Designing a minibinder for an Alcaligenaceae response regulatory domain

The target is a response regulatory domain-containing protein from Alcaligenaceae.

Target sequence: MTVMSRHILVVDDDPQGLAVLKEIFAELGFQVMGVGSGDEATALLESDAPIDLVVTDVYMPGVTGLDVFQAARKRDPHLPVLYITGFIPPPLQEILAKASRTLVLQKPFELSALLRALDQVIPLGAGGAPAREAG

Starting binder sequence: SREEDLKDDYGEALILLSIIVAEALHRGDPDVEEIKKLAKIIAEWLYEAYQNSKDLSDEVKEELDEKYNYLMELINQ

This is the structural model for those sequences.
């Protein structure tokens, strides 16, 4: 296998943030569906669209990352979700350290942090690895 | 505005905390009871902060209460 056909749903109500994330995931070889609202995200999660990973803002007008989480778990209890937030107050940093299986990235984040988070939720096995060249 | 910025900050913190608790409950994390204890402390601190804010209207406080109440339901499971 030369290229993994992985489908990623990206949810970000900031058009610039959405465009950047779509570009990054496309360059990594994923098939990307990008939406600008939680409503669109939950509609796709309730459809037959193929989705192997969800990357979502935590806080959006109306339908939030919590609603996206609930739709994702109803669709597939093992569907990986990566959460993106603009704000983590210091007390929440401590609880995140204990909840290490919940993957949260605080904006702005570096590409290396995104790649480390992806490695934890998308196994890169020998038969399924999308990497062309490793550093 | 200042009120909208504070509403968004408190709202985001409450939603993120709800996600953390909900994910831990869903996965059956071995530390879920400690996560719930910490989440309760943080939730109560957030509640006191926004309830005592002079920059938030009663309408915004009621909207934040909806998020707080959902979070407390998760914590008390």
């Amino acid at each position: 296998m030369t290229v993994m056909s992985r489908h990623i749903l990206v949810v970000d109500d900031d058009p610039q943030g959405l465009a950047v994330l779509k570009e990054i995931f496309a360059e990594l070889g994923f098939q990307v569906m990008g939406v600008g609202s939680g409503d669109e995200a939950t509609a796709l999660l309730e459809s037959d669209a193929p989705i192997d990973l969800v990357v979502t803002d935590v806080y959006m007008p109306g339908v939030t990352g919590l609603d996206v989480f609930q739709a994702a778990r109803k669709r597939d209890p093992h569907l990986p979700v990566l959460y993106i937030t603009g704000f983590i107050p210091p007390p929440l940093q401590e609880i995140l350290a204990k909840a290490s299986r919940t993957l949260v990235l605080q904006k702005p984040f570096e590409l290396s942090a995104l790649l480390r988070a992806l490695d934890q939720v998308i196994p890169l096995g020998a038969g399924g690895a999308p990497a062309r060249e490793a550093g | 505005s200042r009120e909208e910025d504070l509403k968004d900050d408190y709202g985001e913190a409450l939603i993120l905390l709800s996600i953390i608790v909900a994910e831990a409950l869903h996965r059956g994390d071995p530390d879920v009871e400690e996560i719930k204890k910490l989440a309760k402390i943080i939730a109560e601190w957030l509640y006191e902060a926004y309830q005592n804010s002079k920059d938030l209207s009663d309408e915004v406080k009621e909207e934040l209460d909806e998020k707080y109440n959902y979070l407390m339901e998760l914590i008390n499971q």

Every structure and outcome here is a computed prediction, with no assay behind it.

Mutant 1. Ser18Asn + Ile19Ser + Pro30Ala is predicted to bind far more poorly than the starting design, the first baseline. In that baseline, binder Ser18 touches target Leu66, and Ile19, in the same first helix, nestles among target Val58, Gly65, Leu66 and Tyr83. The mutant cannot be placed reliably. Putting a small polar serine into this hydrophobic site is the likeliest cause, though the edits are not tested separately.

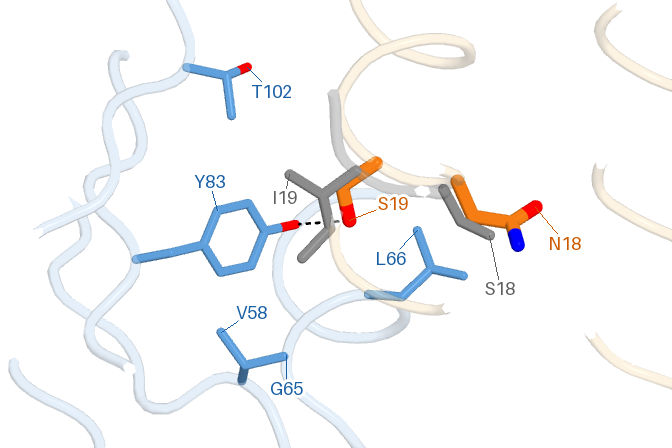
Binder edits Ile19Ser and Ser18Asn beside target Val58, Leu66 and Tyr83, with old side chains gray, new ones orange and target residues blue. The close-ups each come from a single predicted structure, whose polar contacts are dashed; the discussion ignores those that don't recur across predictions.

Mutant 2. With Asp29Lys + Tyr70Met in place, the modelled binding is much worse. The binder's loop loses the salt bridge from Asp29 to target Arg101, a charge that lysine would repel. In the binder's third helix, Met70 still touches target Leu66 but lacks tyrosine's hydrogen bond to target Gln70. Either polar loss could matter.

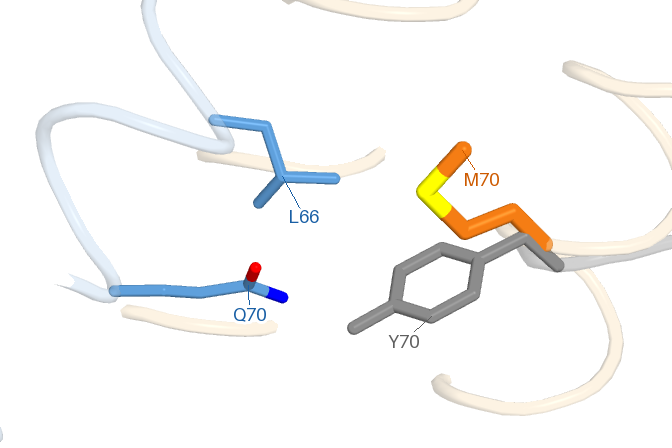
Binder edit Tyr70Met beside target Leu66 and Gln70.

Mutant 3. Ile15Tyr + Ala39Leu + Trp45Phe leaves a far weaker predicted binder, with no dependable pose. Binder Ile15 originally rests on target Val58 and Tyr59, while in the second helix Ala39 grazes target Ile95 and Trp45 covers target Pro91. The larger side chains at 15 and 39 may crowd the fit, and the smaller ring at 45 may offer less cover.

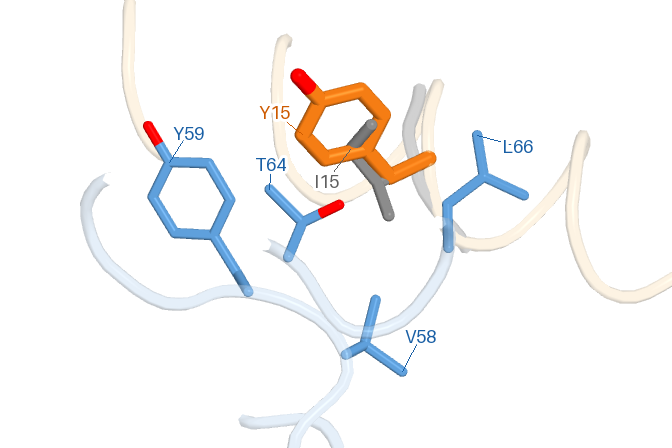
Binder edit Ile15Tyr among target Val58, Tyr59, Thr64 and Leu66.

Mutant 4. Ala13Gln + Ala39Ser + Ile42Val is predicted to bind better and becomes the baseline. Binder residue 13 moves from target Phe87 and Pro89 to Pro89 and Leu92. The shorter Val42 keeps target Ile95 but releases Pro91 and Leu92, and Ser39 remains marginal. Binder Leu16 gains target Ile88, and Leu17 trades Ile95 for Leu92. Together the edits may let this hydrophobic surface settle more closely against the first helix.

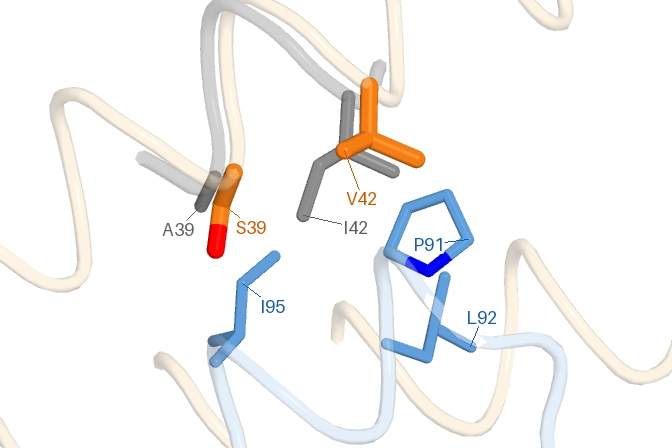
Binder edits Ile42Val and Ala39Ser beside target Pro91, Leu92 and Ile95.

Mutant 5. With Arg27Ile + Leu38Asp in place, predicted binding improves, and both edits are carried forward. Binder Arg27 lies near the like charge of target Arg73; isoleucine removes that charge and still leans on target Arg101. Binder Asp38 retains contact with target Ile95 and turns a simple contact with Lys98 into a salt bridge. Both edits plausibly suit this positively charged region, but their shares are unknown.

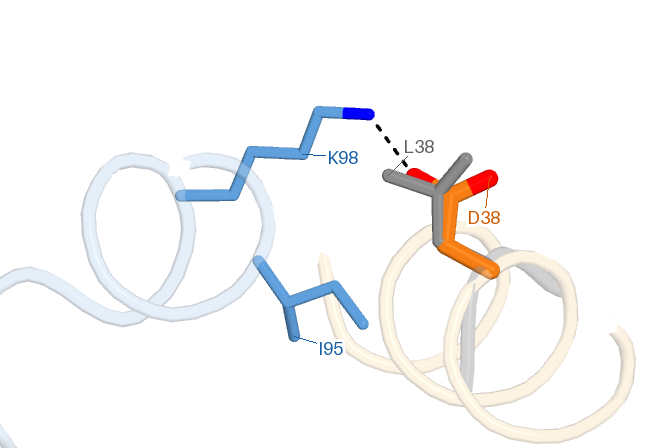
Binder edit Leu38Asp beside target Ile95 and Lys98.

Mutant 6. Gly11Leu + Glu23Ile leaves the binder weaker in the prediction. Binder Leu11 reaches target Tyr59, which glycine only brushes. Ile23 preserves contact with target Phe69, Tyr83 and Thr102, but loses glutamate's salt bridge to Arg73 and hydrogen bond to Tyr83. Added hydrophobic contact apparently does not repay these polar losses.

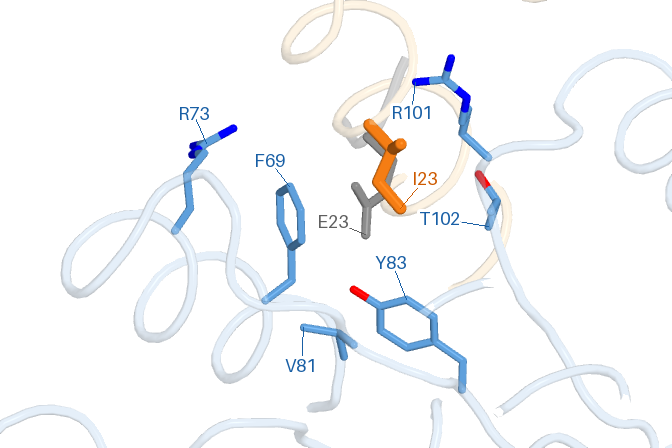
Binder edit Glu23Ile among target Phe69, Arg73, Tyr83 and Thr102.

Mutant 7. Glu12Asp + Gln13Met + Ser39Ile is predicted to bind far more poorly than the baseline. Binder Asp12 keeps the hydrogen bonds to target Thr85 and the Gly86 backbone, Met13 loses target Leu92, and Ile39 meets target Ile95. Binder Ile15 and Leu16 lose target Tyr59 and Ile88, respectively. A shorter acid or a bulkier residue 39 may displace the first helix, though these modest changes hardly explain so large a drop.

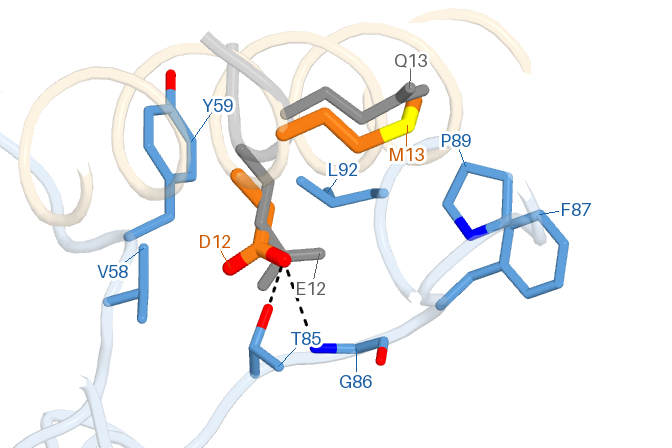
Binder edits Glu12Asp and Gln13Met near target Tyr59, Thr85, Gly86, Pro89 and Leu92.

Mutant 8. With Leu16Pro + Glu23Asp + Val42Ile in place, computed binding falls sharply. Binder Leu16 sits among target Val58, Ile88, Leu92 and Val104; proline keeps only Leu92 of these and probably distorts the helix. The shorter Asp23 abandons target Arg73 and Tyr83 for Thr102 and the Leu103 backbone. Although binder Ile42 touches more of the target, the pose shifts and Glu12 loses its hydrogen bonds to target Thr85 and Gly86.

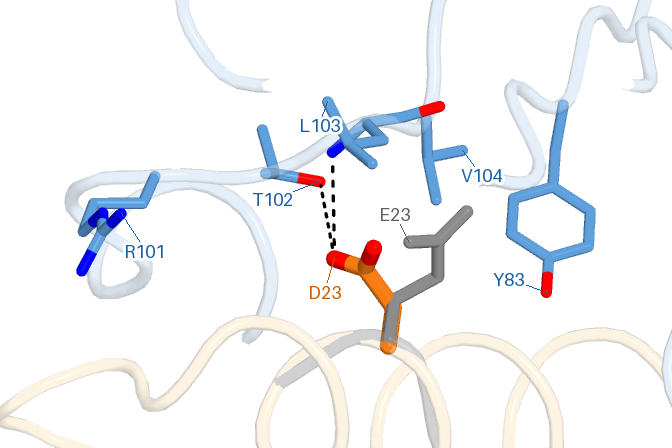
Binder edit Glu23Asp near target Tyr83, Thr102 and Leu103, with the old binder overlaid on the new pose.

Mutant 9. Ile15Leu + Glu23Gln + Ile27Leu leaves a much weaker predicted binder. Binder Leu15 adds target Leu66, and Leu27 adds target Leu103. Gln23 has glutamate's length without its charge, and exchanges the Arg73 salt bridge for hydrogen bonds to the target backbone at Val81 and Leu103. Binder Glu12 again loses its hydrogen bonds, suggesting that the new contacts come with a less favorable seating of the helix.

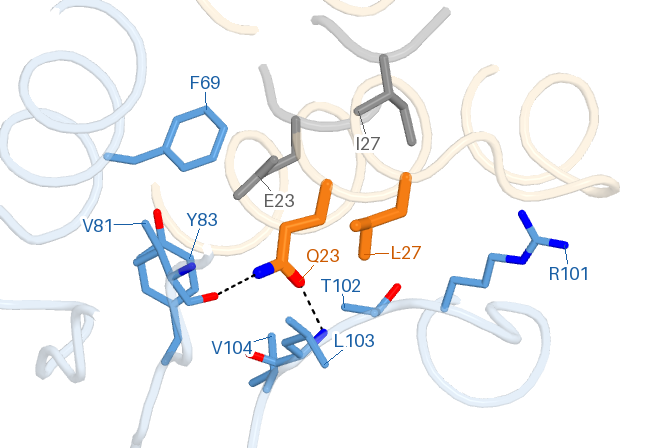
Binder edits Glu23Gln and Ile27Leu near target Val81, Tyr83, Arg101 and Leu103.

Mutant 10. Glu34Arg + Asp38Ile + Tyr70Asp is expected to bind far more poorly than the baseline. Both binder salt bridges to target Lys98 disappear: Arg34 brings a like charge, and Ile38 lies against target Pro91 and Ile95. Binder Asp70 loses hold of target Leu66 and Gln70. The reversed charge is a plausible cause, but so is the missing tyrosine.

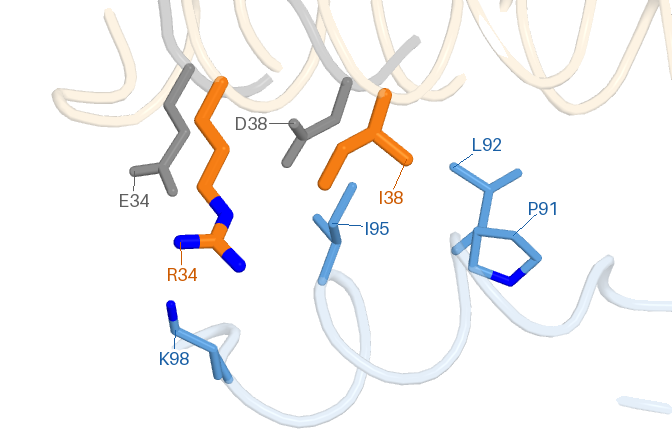
Binder edits Asp38Ile and Glu34Arg near target Pro91, Ile95 and Lys98.

Mutant 11. With Asp31Lys + Ser39Leu + Val42Ile in place, modelled binding is much worse. Binder Lys31 brings positive charge against target Lys98. Leu39 presses on target Ile95, and Ile42 contacts target Pro91 and Ile95 in place of Leu92. Binder Gln13 loses target Leu92, and Leu16 loses Ile88. Repulsion may contribute, as may bulk in the second helix that disturbs the packing of the first.

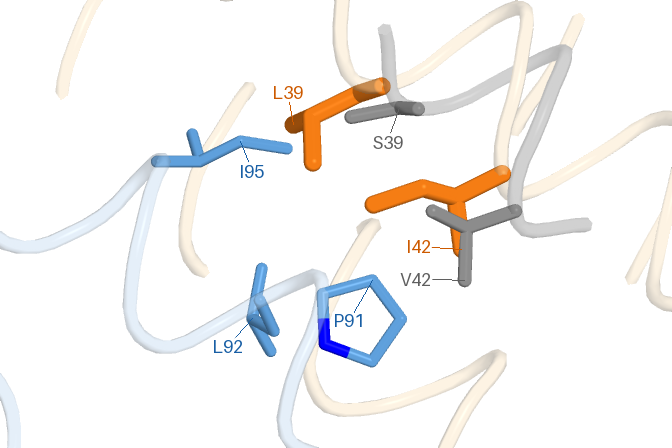
Binder edits Val42Ile and Ser39Leu beside target Pro91, Leu92 and Ile95.

Mutant 12. Gly11Ala + Tyr68Phe leaves predicted binding about equal, and the baseline stays. Binder Ala11 touches target Tyr59, to which binder Asp8 gains a hydrogen bond, while residue 68 has no lasting target contact in either form. The additions around Tyr59 appear to count for little.

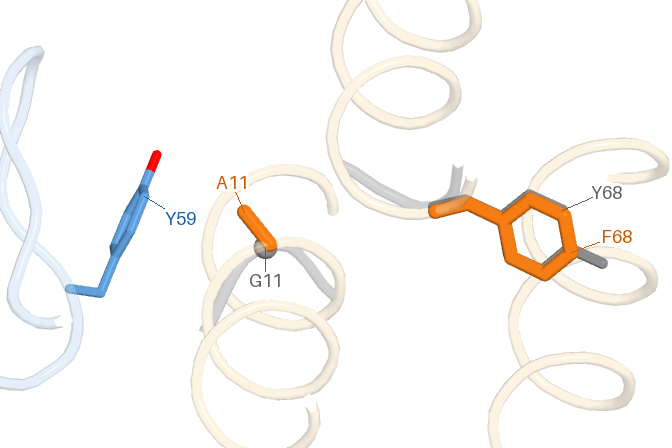
Binder edits Gly11Ala and Tyr68Phe, shown with target Tyr59.

Mutant 13. Asp8Gln + Ile27Val is predicted to be on par with the baseline and is not kept. Binder Gln8 rests on target Tyr59 as aspartate does, while the shorter Val27 loses target Arg101. Neither the charge at 8 nor this contact at 27 seems essential.

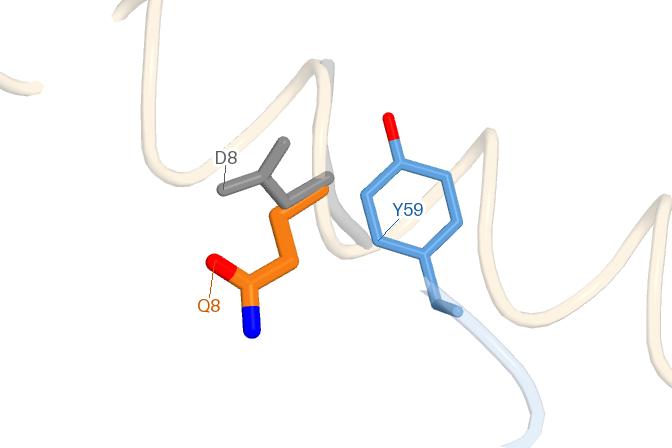
Binder edit Asp8Gln beside target Tyr59.

Mutant 14. With Glu23Tyr + Ile27Val in place, predicted binding is far worse. Binder Tyr23 contacts target Phe69, Arg101 and Thr102 but forfeits the bonds to Arg73 and Tyr83, and binder Leu16 loses target Val104. Val27 again misses target Arg101, but it is tolerated in mutant 13, so the large, uncharged ring at 23 is probably responsible.

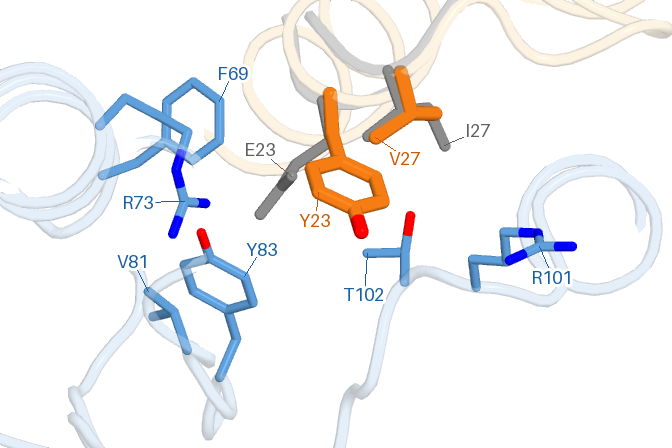
Binder edits Glu23Tyr and Ile27Val near target Phe69, Arg73, Tyr83 and Arg101.

Mutant 15. Leu16Ser + Ile20Phe + His26Tyr leaves the binder far weaker in the model. Binder Ser16 swaps its hydrophobic contacts for a hydrogen bond to target Thr85, which binder Glu12 loses. Phe20 spreads from target Leu96 onto Ile88, Leu92 and Val104. Tyr26 stays against target Arg73 and Pro77 but lacks histidine's hydrogen bond to the Pro77 backbone. Phenylalanine covers part of leucine's former site, apparently without making up for the losses.

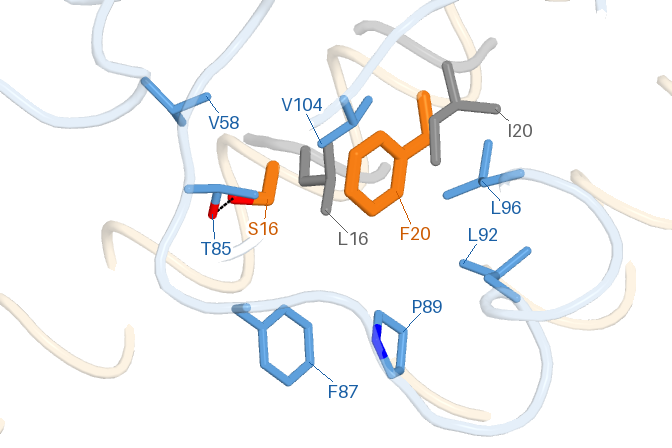
Binder edits Ile20Phe and Leu16Ser near target Thr85, Leu92, Leu96 and Val104.

Mutant 16. Leu16Asp + Ile19Val is predicted to bind far more poorly than the baseline, and no reliable complex emerges. Binder Asp16 would bury a charge among target Val58, Ile88, Leu92 and Val104, while Val19 would fill less of the neighboring site at target Leu66 and Tyr83. The buried charge is likely the greater liability.

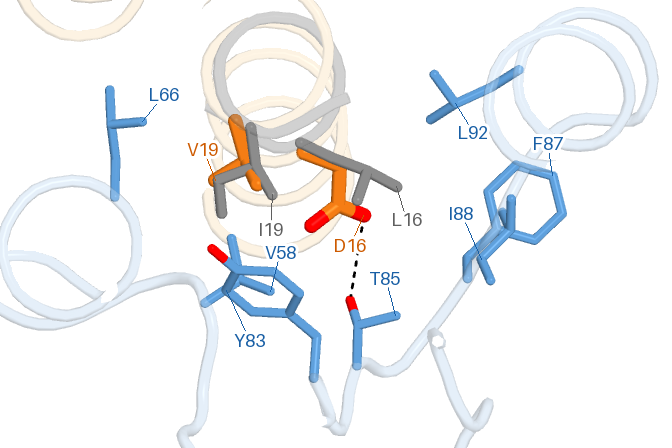
Binder edits Leu16Asp and Ile19Val near target Val58, Leu66, Tyr83, Ile88 and Leu92.

The best design overall is mutant 5, carrying Ala13Gln + Arg27Ile + Leu38Asp + Ala39Ser + Ile42Val. It has a confidently modelled interface and is predicted to bind better than the starting design.

Final binder sequence: SREEDLKDDYGEQLILLSIIVAEALHIGDPDVEEIKKDSKIVAEWLYEAYQNSKDLSDEVKEELDEKYNYLMELINQ

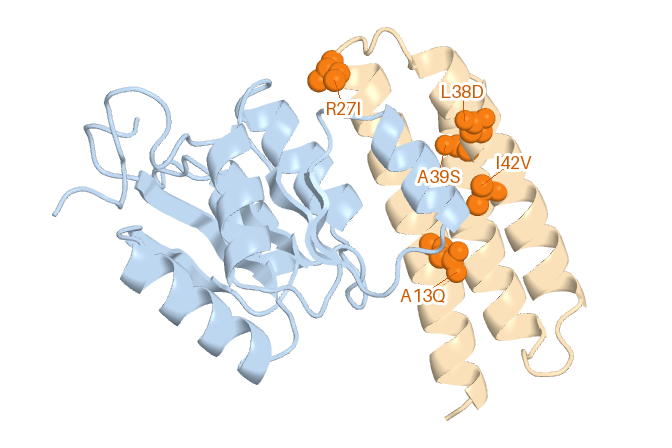
The whole final complex, with the target pale blue, the binder pale orange and side chains that differ from the start as orange spheres.

The predictions favor a binder whose first helix lays Ile15, Leu16, Ile19 and Ile20 on the target's hydrophobic surface around Val58, Leu66, Ile88, Leu92 and Leu96, with polar anchors on either side. Binder Glu12 bonds to target Thr85 and Gly86, and Glu23 to target Arg73 and Tyr83. Glutamate's charge and reach both seem to matter at 23, since every mutant replacing it fares worse.

Beyond that helix, the predictions favor acids at binder 34 and 38 facing target Lys98, small residues at 39 and 42, and Tyr70 against target Leu66 and Gln70. Binder 8, 11 and 68 appear to tolerate modest changes, and 27 accepts isoleucine or valine. Because the edits come in groups, these preferences are inferences. They argue against polar residues or proline in the hydrophobic center, bulk at binder 39, and positive charges near the target's Arg73, Lys98 and Arg101.